# Mutating a nanobody against a DUF4326 domain

The surface this nanobody covered on its target, a DUF4326 domain-containing protein from a Nitrospinota bacterium, was a mix of helices and loops. Acidic side chains bordered greasy patches, and a phenylalanine projected from one loop.

Target sequence: MDTTVVNLNDYLEEQGSGFLVRIDRMTKWGNPFRIGQDGDRDAVIEKYRRWLWKKIRNEEVDLYQLADLQGCDLGCHCHPLPCHGDVLARAAEWAARYLDGMPKEVGRGELGYALPEFNHPLA

Starting nanobody: EVQLVESGGGLVQPGGSLRLSCAASGGTSSFLIVGWFRQAPGKEREFVAAIFEFSGSTAYADSVKGRFTISADNSKNTAYLQMNSLKPEDTAVYYCAKKSRGSGIDWGQGTLVTVSS

Structure prediction before any mutation:
Amino acid sequence: MDTTVVNLNDYLEEQGSGFLVRIDRMTKWGNPFRIGQDGDRDAVIEKYRRWLWKKIRNEEVDLYQLADLQGCDLGCHCHPLPCHGDVLARAAEWAARYLDGMPKEVGRGELGYALPEFNHPLA
Amino acid sequence: EVQLVESGGGLVQPGGSLRLSCAASGGTSSFLIVGWFRQAPGKEREFVAAIFEFSGSTAYADSVKGRFTISADNSKNTAYLQMNSLKPEDTAVYYCAKKSRGSGIDWGQGTLVTVSS
């Protein structure tokens, strides 16, 4: 994958080494589910995956803006622990491939229904 | 594989304007992100501006918002940075950067911008 998750606490703003996009709760890409309140880490990541996918299916996500994230450094506060950024990175790669016209391998259909990578738990 | 050629740098007085160009050749034309970075003497390279291929959205460093404008002409494989109201602190070597799918960032050689009276 071209898209990486980085920890904002370790990211030096003075180092111009990549294109940073923030994905914390101050942005629309943040995970609304909280560890503890909404489950453990794995549970909140799975809830985020389902929630994001529902928004994509309902056209509540600008698919072009999602595709823009491919190739960026996605800044969060959780890395290197698993987080919603791992889900978002895979969704961005899927969106870019979809817009490039690559749904052929997984069929053409409604967004996300036919793409196995998006329908699997993201590691 | 991709060659980036920057142009448009030079000496300009405070308050002046310059337009930088970044022409790409070689490789594929499928860019994800095109942007500009700059490095002043004795400082780390810093982000200036970017334009995202899929949405056409732009992003700017706070220090240049309202003064600099990034644009792209995909038919010419060229990106531009319009720099207005230039200040001495804008003095730096400006680097074009392009991110393509499946590769790292390609960097240009840099073009020097000097803002001095």
């Amino acid at each position: 994958m071209d898209t990486t998750v980085v920890n904002l606490n370790d990211y030096l703003e003075e180092q111009g080494s990549g294109f940073l996009v923030r994905i914390d709760r101050m942005t629309k890409w943040g995970n609304p589910f909280r560890i503890g309140q909404d489950g453990d880490r794995d549970a909140v990541i799975e809830k985020y995956r389902r929630w994001l996918w529902k928004k994509i299916r309902n056209e509540e996500v600008d698919l072009y803006q999602l595709a823009d994230l491919q190739g960026c450094d996605l800044g969060c506060h959780c890395h290197p622990l698993p987080c919603h950024g791992d889900v978002l990175a895979r969704a961005a790669e899927w969106a870019a491939r979809y817009l490039d016209g690559m749904p052929k391998e997984v069929g053409r259909g409604e967004l996300g229904y036919a793409l196995p990578e998006f329908n699997h738990p993201l590691a | 594989e991709v060659q980036l050629v920057e142009s448009g740098g030079g000496l300009v007085q405070p308050g002046g304007s310059l337009r930088l160009s970044c022409a790409a050749s070689g490789g594929t034309s499928s860019f994800l992100i095109v942007g500009w970075f700059r490095q002043a003497p004795g400082k780390e390279r810093e982000f200036v501006a970017a334009i995202f291929e899929f949405s056409g959205s732009t992003a700017y460093a706070d220090s240049v918002k309202g003064r600099f404008t990034i644009s792209a002409d995909n038919s010419k494989n060229t990106a531009y940075l319009q720099m207005n109201s230039l200040k001495p602190e804008d003095t730096a070597v400006y680097y074009c950067a392009k991110k393509s799918r499946g590769s790292g960032i390609d960097w240009g050689q840099g073009t020097l911008v000097t803002v001095s009276s």

The structures were modelled, and every effect on binding is a prediction drawn from them. Numbering runs sequentially along each chain rather than following an antibody scheme. A script chose the mutations, building each candidate on the best design so far, the parent sequence.

## F52W

The binder's Phe52, in CDR2, lay against target Val21 and Asp68. In this binder, F52W was predicted to boost binding. Tryptophan traded Val21 for Cys72 and hydrogen-bonded to the Asp68 backbone, which may have helped, since phenylalanine's ring has no donor. This candidate became the parent sequence.

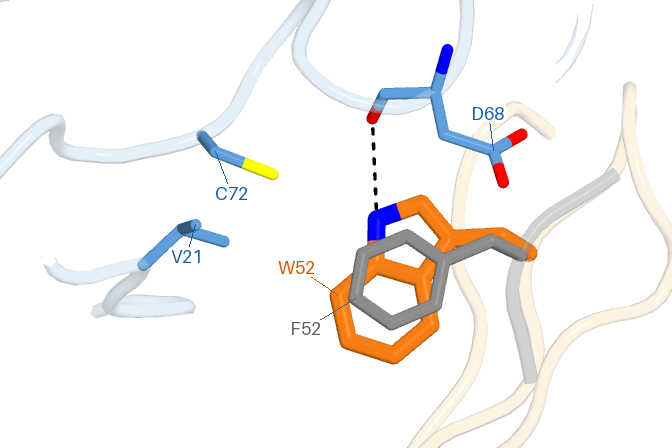
F52W beside target Val21, Asp68 and Cys72, with the old side chain gray, the new one orange and target residues blue. These views use one predicted model apiece and draw its polar contacts as dashes; only those that persist from model to model count as bonds in the text.

## F54Y

Phe54, also in CDR2, nestled among target Tyr64, Ala67, Ala96, Leu99 and Asp100, its backbone hydrogen-bonded to Asp68. The predicted binding verdict on F54Y was unfavorable. Tyrosine kept those contacts and added a hydrogen bond to Asp100, but binder Ala97 and Ile105 lost touch with target Phe19 and Gly18, respectively. Those distant losses may have outweighed the new bond.

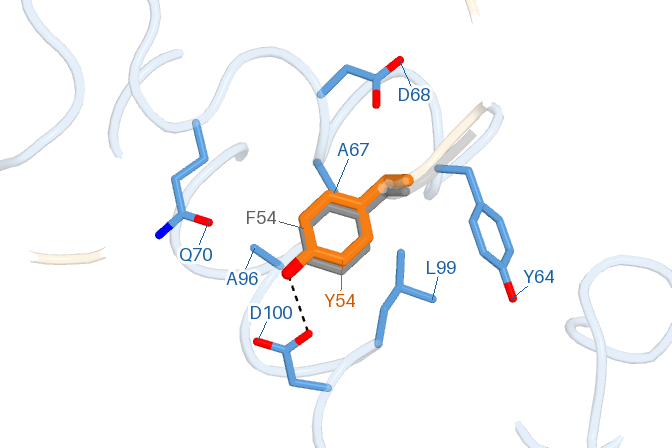
F54Y among target Tyr64, Ala67, Asp68, Ala96, Leu99 and Asp100.

## I33V

In CDR1, Ile33 touched target Phe19 and Cys72. Modelled against the target, I33V showed a loss in affinity. Valine, one carbon shorter, reached only Phe19, and the missing contact probably mattered in this background.

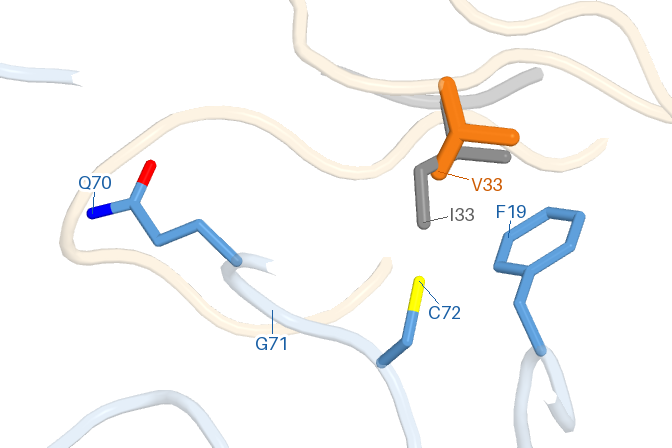
I33V near target Phe19 and Cys72.

## I33V, F54Y, G104P and I105T

This candidate combined the previous two mutations with two in CDR3, where Gly104 had no stable contact and Ile105 rested on target Gly18 and Phe19. Its predicted affinity was higher than the parent's, and all four were carried forward.

Val33 and Tyr54 made the same contacts as before. Pro104 made no lasting contact, though proline can stiffen a loop, and Thr105 hydrogen-bonded to the target's Ser17 backbone. Framework residues Phe37 and Arg45 exchanged target Gly16 for Glu13, with Arg45 forming a salt bridge. Since I33V and F54Y each fared worse alone, the CDR3 pair or an interplay among the four likely explained the gain.

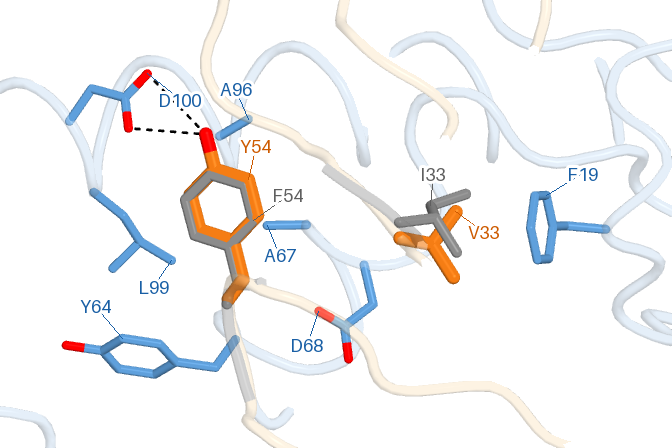
I33V and F54Y with target Phe19, Tyr64, Asp68 and Asp100.

## G35T and Y54R

Gly35 in CDR1 only grazed target Phe19, while Tyr54 occupied the helical pocket around Tyr64. According to the prediction, this variant bound worse than the parent sequence. Thr35 reached target Gly18, and Arg54 formed a salt bridge with Asp100 but left Tyr64 and Leu99. Binder Val33 and Phe37 lost Phe19, and Arg45 lost its salt bridge. The new contacts apparently could not repay these losses.

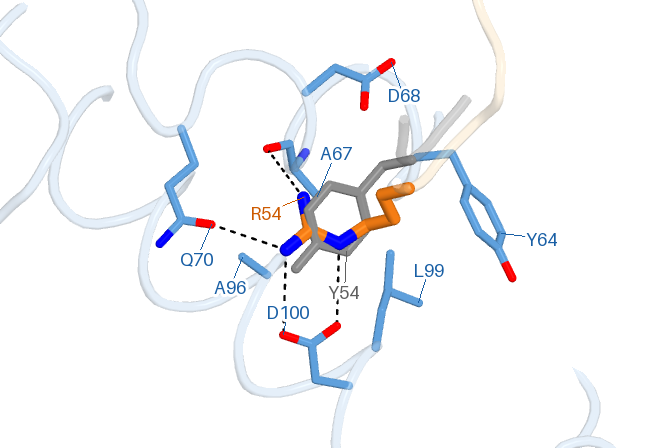
Y54R among target Tyr64, Ala67, Gln70, Leu99 and Asp100.

## V34G, W52Q, Y54H and S57N

Trp52 and Tyr54 held the target around Asp68, whereas Val34 in CDR1 brushed Phe19 and Ser57 in CDR2 brushed Gln65 and Asp68. These mutations were predicted to reduce binding sharply. No reliable pose emerged, so new contacts could not be read. Shrinking two interface rings while removing a valine that probably supported the fold may have been too much.

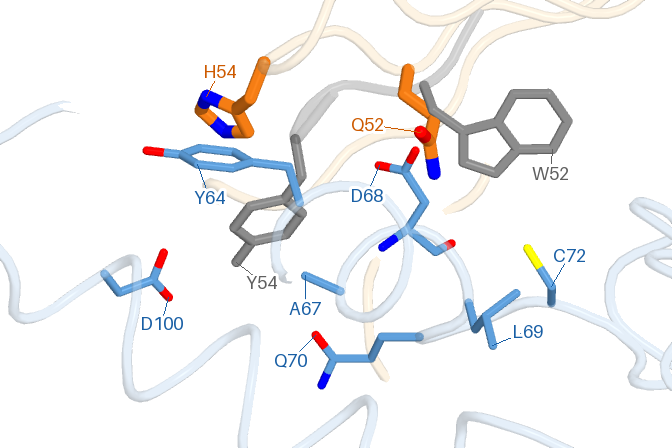
W52Q and Y54H overlaid on the parent's pose, near target Tyr64, Asp68, Cys72 and Asp100.

## A50I and S103R

Ala50 in CDR2 touched target Phe19, and Ser103 in CDR3 skimmed Asp2. The computed verdict was that binding held steady, so the parent sequence stayed. Ile50 still touched Phe19, and Arg103 formed no salt bridge with Asp2. Small gains elsewhere, including a backbone hydrogen bond from binder Ser55 to target Arg108, may have balanced Trp52's loss of Cys72.

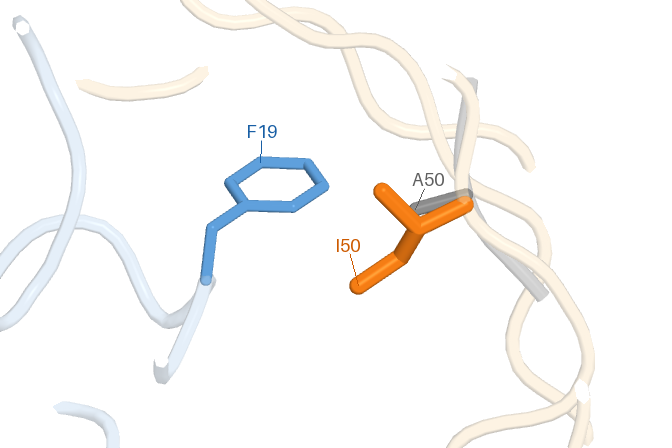
A50I beside target Phe19.

## A50L and A97S

Both alanines, the second at the base of CDR3, contacted target Phe19. For this pair, the model gave a loss in affinity. Leu50 and Ser97 still met Phe19, but CDR2 loosened: Trp52 lost Cys72, Tyr54 its backbone bond to Asp68, and Ser55 its contact with Gln65. Bulk alone was an unconvincing explanation given the isoleucine candidate, so leucine's shape or serine's polarity may have mattered.

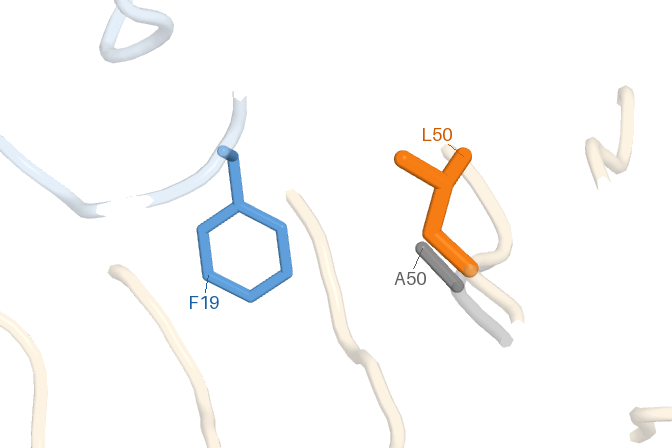
A50L beside target Phe19.

## L32K, W52R, R101H and S103H

Leu32 in CDR1 touched target Gln70, and Trp52 sat against Asp68 and Cys72. In CDR3, Arg101 bonded to Gln70 and Asp100, while Ser103 hardly reached Asp2. Predicted affinity was far lower than the parent's. Lys32 picked up a salt bridge to Asp100, but Arg52 kept only the Asp68 contact and both histidines made just glancing contacts. Losing the ring and Arg101's bonds together was a plausible cause.

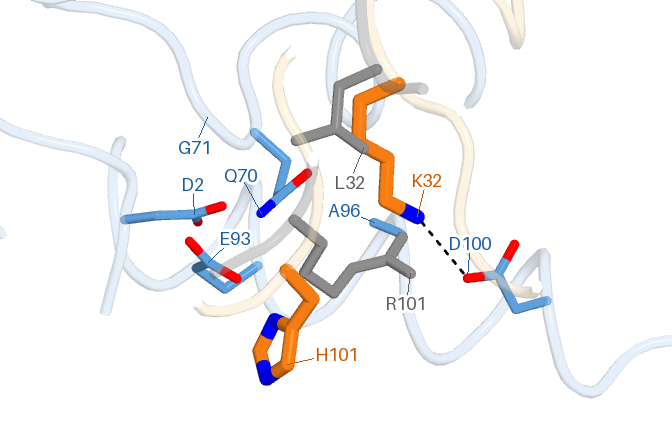
L32K and R101H near target Asp2, Gln70, Glu93 and Asp100.

## E53T and T105R

Glu53 in CDR2 sat on the fringe of target Asp68, and Thr105 hydrogen-bonded to the Ser17 backbone. The prediction had this variant binding worse than the parent sequence. Thr53 remained peripheral, while Arg105 kept the Ser17 bond and added a salt bridge to Glu13. The contacts did not explain the decline.

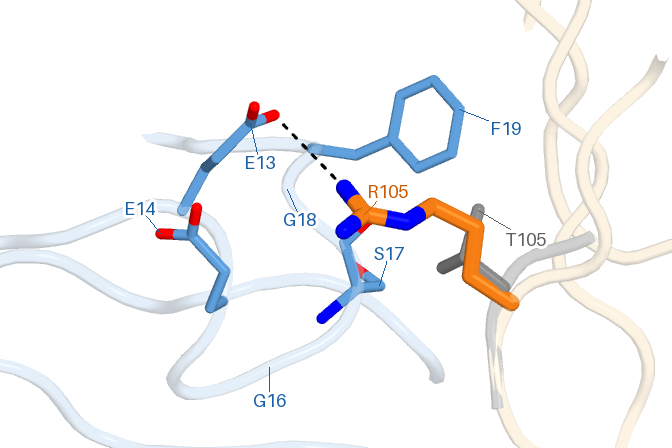
T105R near target Glu13 and Ser17.

## W52R, A97N, K99N and R101H

Lys99 in CDR3 formed a salt bridge with target Asp2 and lay along Ser17, Phe19 and Gly71. Ala97 touched Phe19, Arg101 bound Gln70 and Asp100, and Trp52 met Asp68 and Cys72. Together, the mutations were expected to weaken binding greatly.

The nanobody took a different pose. Arg52 paired with Asp68, but both asparagines were largely disengaged and His101 moved to target Thr4 and Asp73. Removing both CDR3 salt bridges probably helped unseat it.

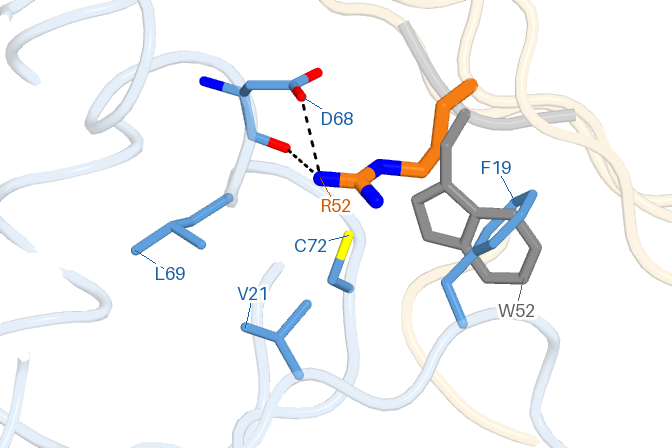
W52R with the parent overlaid on the candidate's pose, near target Phe19, Asp68 and Cys72.

## L32N, W52V, E53H and S103K

Leu32 leaned on target Gln70 and Trp52 on Asp68 and Cys72, while Glu53 and Ser103 were marginal. The modelled verdict was much worse binding, and the nanobody could not be placed with confidence. Giving up a large ring and a greasy leucine may have removed too much surface, though neither change was tested alone.

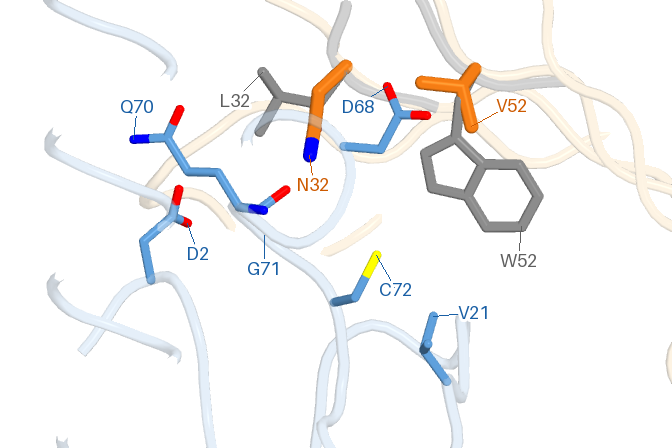
L32N and W52V overlaid on the parent's pose, near target Asp68, Gln70 and Cys72.

## K99P

Lys99 offered its charge to target Asp2 and its long chain to Ser17, Phe19 and Gly71. Against the target, K99P showed a large predicted loss in affinity. Proline touched Phe19, Gly71 and Cys72 but could not form the salt bridge. The pose shifted, and framework Phe37 and Arg45 let go of Glu13. As a lone mutation, this pointed to lysine as an anchor, although proline's backbone constraint may also have hurt.

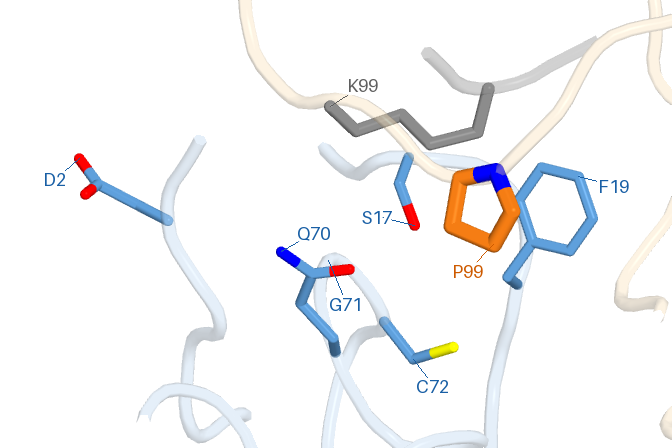
K99P among target Asp2, Ser17, Phe19, Gly71 and Cys72.

## Y54L and G102Q

Tyr54 filled the helical pocket, and Gly102 in CDR3 made a backbone hydrogen bond to target Asp2. Predicted affinity was similar to that of the parent, which was retained. Leu54 touched only Tyr64, but Gln102 kept the backbone bond and added contact with Asp2, and binder Ser57 gained a hydrogen bond to Asp68. These gains may have compensated, so the ring at 54 did not appear indispensable.

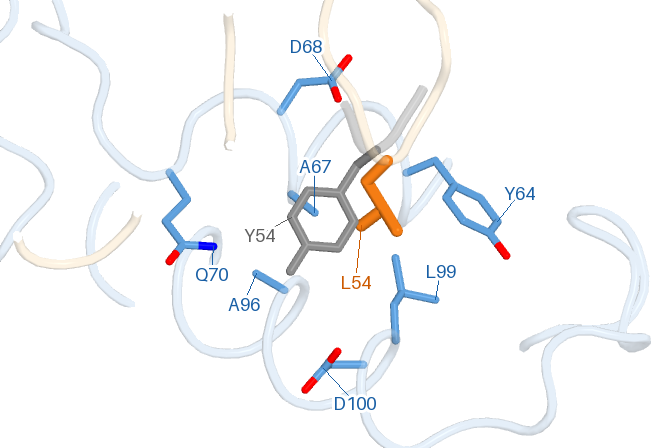
Y54L among target Tyr64, Ala67, Leu99 and Asp100.

## G35T, S55L, S57V and K99R

Ser55 in CDR2 touched target Tyr64 and Gln65 and hydrogen-bonded to Asp68 through both backbone and side chain. Lys99 paired with Asp2, while Gly35 and Ser57 contributed little contact. According to the model, this variant bound far worse than the parent sequence.

In a different pose, Leu55 kept only the backbone hydrogen bond, Val57 met Phe19, and Thr35 had no stable partner. Arg99 paired with Asp68 instead of Asp2, so keeping the positive charge did not preserve the arrangement, at least alongside these other mutations.

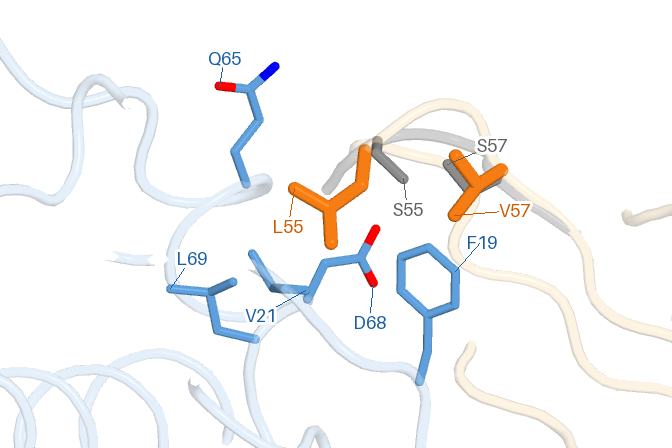
S55L and S57V with the parent overlaid on the candidate's pose, near target Phe19, Gln65, Asp68 and Leu69.

## W52F and E53H

Trp52 touched target Asp68 and Cys72 and bonded to the Asp68 backbone, which neighboring Glu53 did not. In this binder, the pair was predicted to improve binding, and the candidate became the parent sequence.

Phe52 kept both contacts without the hydrogen bond, and His53 stayed peripheral. Binder Tyr54 gained contact with Asp68, as did Leu32 and Lys99 with Asp2. Because tryptophan had earlier beaten phenylalanine, removing a negative charge near Asp68 may have been the benefit, or the best ring may have depended on its surroundings.

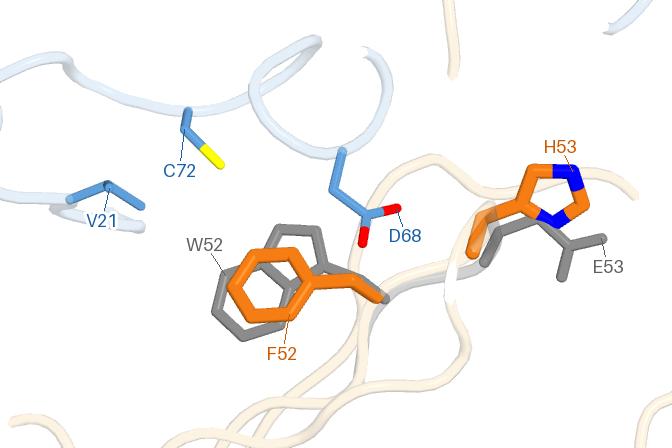
W52F and E53H near target Val21, Asp68 and Cys72.

## Y54N, S55R, G56A and G102S

Tyr54 and Ser55 gripped the target's Tyr64 to Asp68 stretch, Gly56 in CDR2 skirted Asp68, and Gly102 bonded to Asp2. The predicted verdict was a steep drop in binding. Ser102 kept its backbone bond, but Asn54 scarcely reached the pocket, and Arg55 and Ala56 made no lasting contact. The release of this CDR2 tip likely drove the drop.

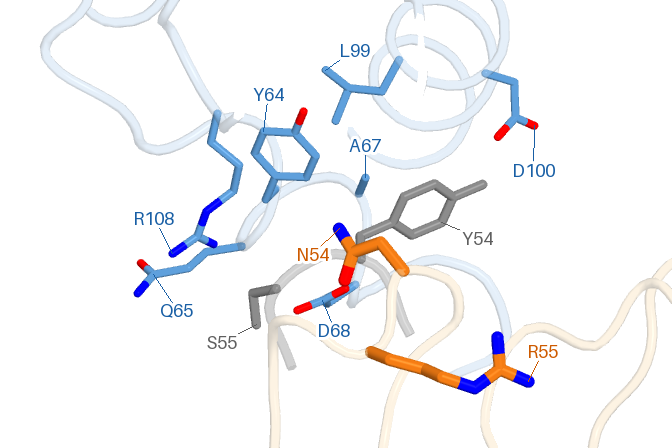
Y54N and S55R near target Tyr64, Gln65, Asp68 and Asp100.

## Y54P, S55F, A97K and S100K

Besides Tyr54 and Ser55 at Asp68, this candidate changed Ala97, which touched target Phe19, and Ser100 in CDR3, which grazed Asp2. The computed result was a large loss in affinity, with no trustworthy pose. Proline lacks a backbone NH and phenylalanine lacks serine's hydroxyl, so the bonds to Asp68 may have suffered. Lysine may also have crowded Phe19.

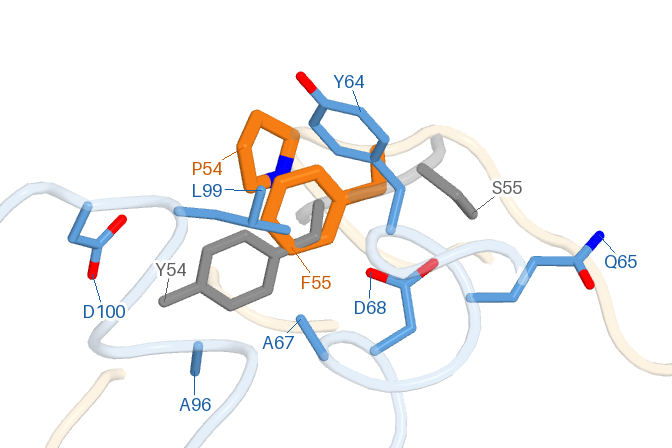
Y54P and S55F near target Tyr64, Gln65, Asp68 and Asp100.

## S100I

Ser100 had only a passing contact with target Asp2. The predicted affinity of S100I was similar to the parent's, and the mutation was not kept. Isoleucine was equally peripheral, suggesting that this side chain had little role at the interface.

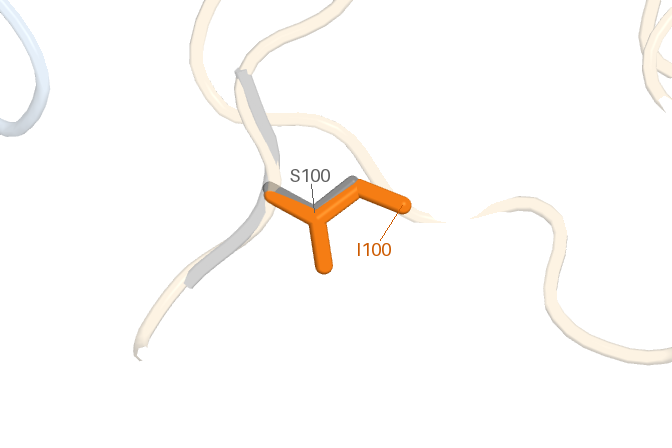
S100I, with no target residue close enough to be drawn.

## The resulting nanobody

The best design was the candidate made with W52F and E53H. It differed from the start by I33V, E53H, F54Y, G104P and I105T, had a confidently modelled interface, and was predicted to bind far better.

Final sequence: EVQLVESGGGLVQPGGSLRLSCAASGGTSSFLVVGWFRQAPGKEREFVAAIFHYSGSTAYADSVKGRFTISADNSKNTAYLQMNSLKPEDTAVYYCAKKSRGSPTDWGQGTLVTVSS

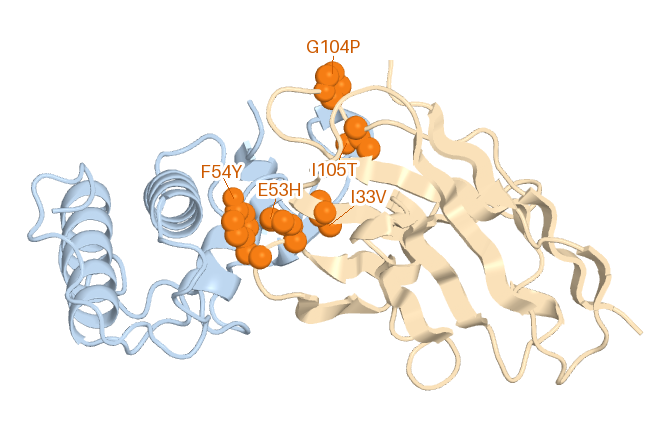
The whole final complex, with the target pale blue, the binder pale orange and side chains that differ from the start as orange spheres.

## What this target wants from a binder

Around the target's Asp68, the predictions favored an aromatic residue at binder position 52 and a small hydrogen-bonding serine at 55. Tyrosine at 54 filled the neighboring pocket and reached Asp100, though its value depended on other mutations and leucine was tolerated in one pairing. Histidine was favored at 53, but only tested in combination.

The target's Phe19 was surrounded by nonpolar binder residues: Val33, Phe37, Ala50 and Ala97. Its acidic residues were met by well-placed positive charges, with binder Lys99 at Asp2, Arg101 at Asp100 and Arg45 at Glu13. Thr105 and the Gly102 backbone added hydrogen bonds to Ser17 and Asp2.

The predictions argued most directly against proline at 99. Every candidate that replaced Lys99, Arg101 or Ser55, or removed the ring at 52, was predicted to bind far worse, although nearly all carried several mutations. Adding positive charge was no shortcut on this acidic surface, since new salt bridges repeatedly appeared in candidates with lower predicted affinity.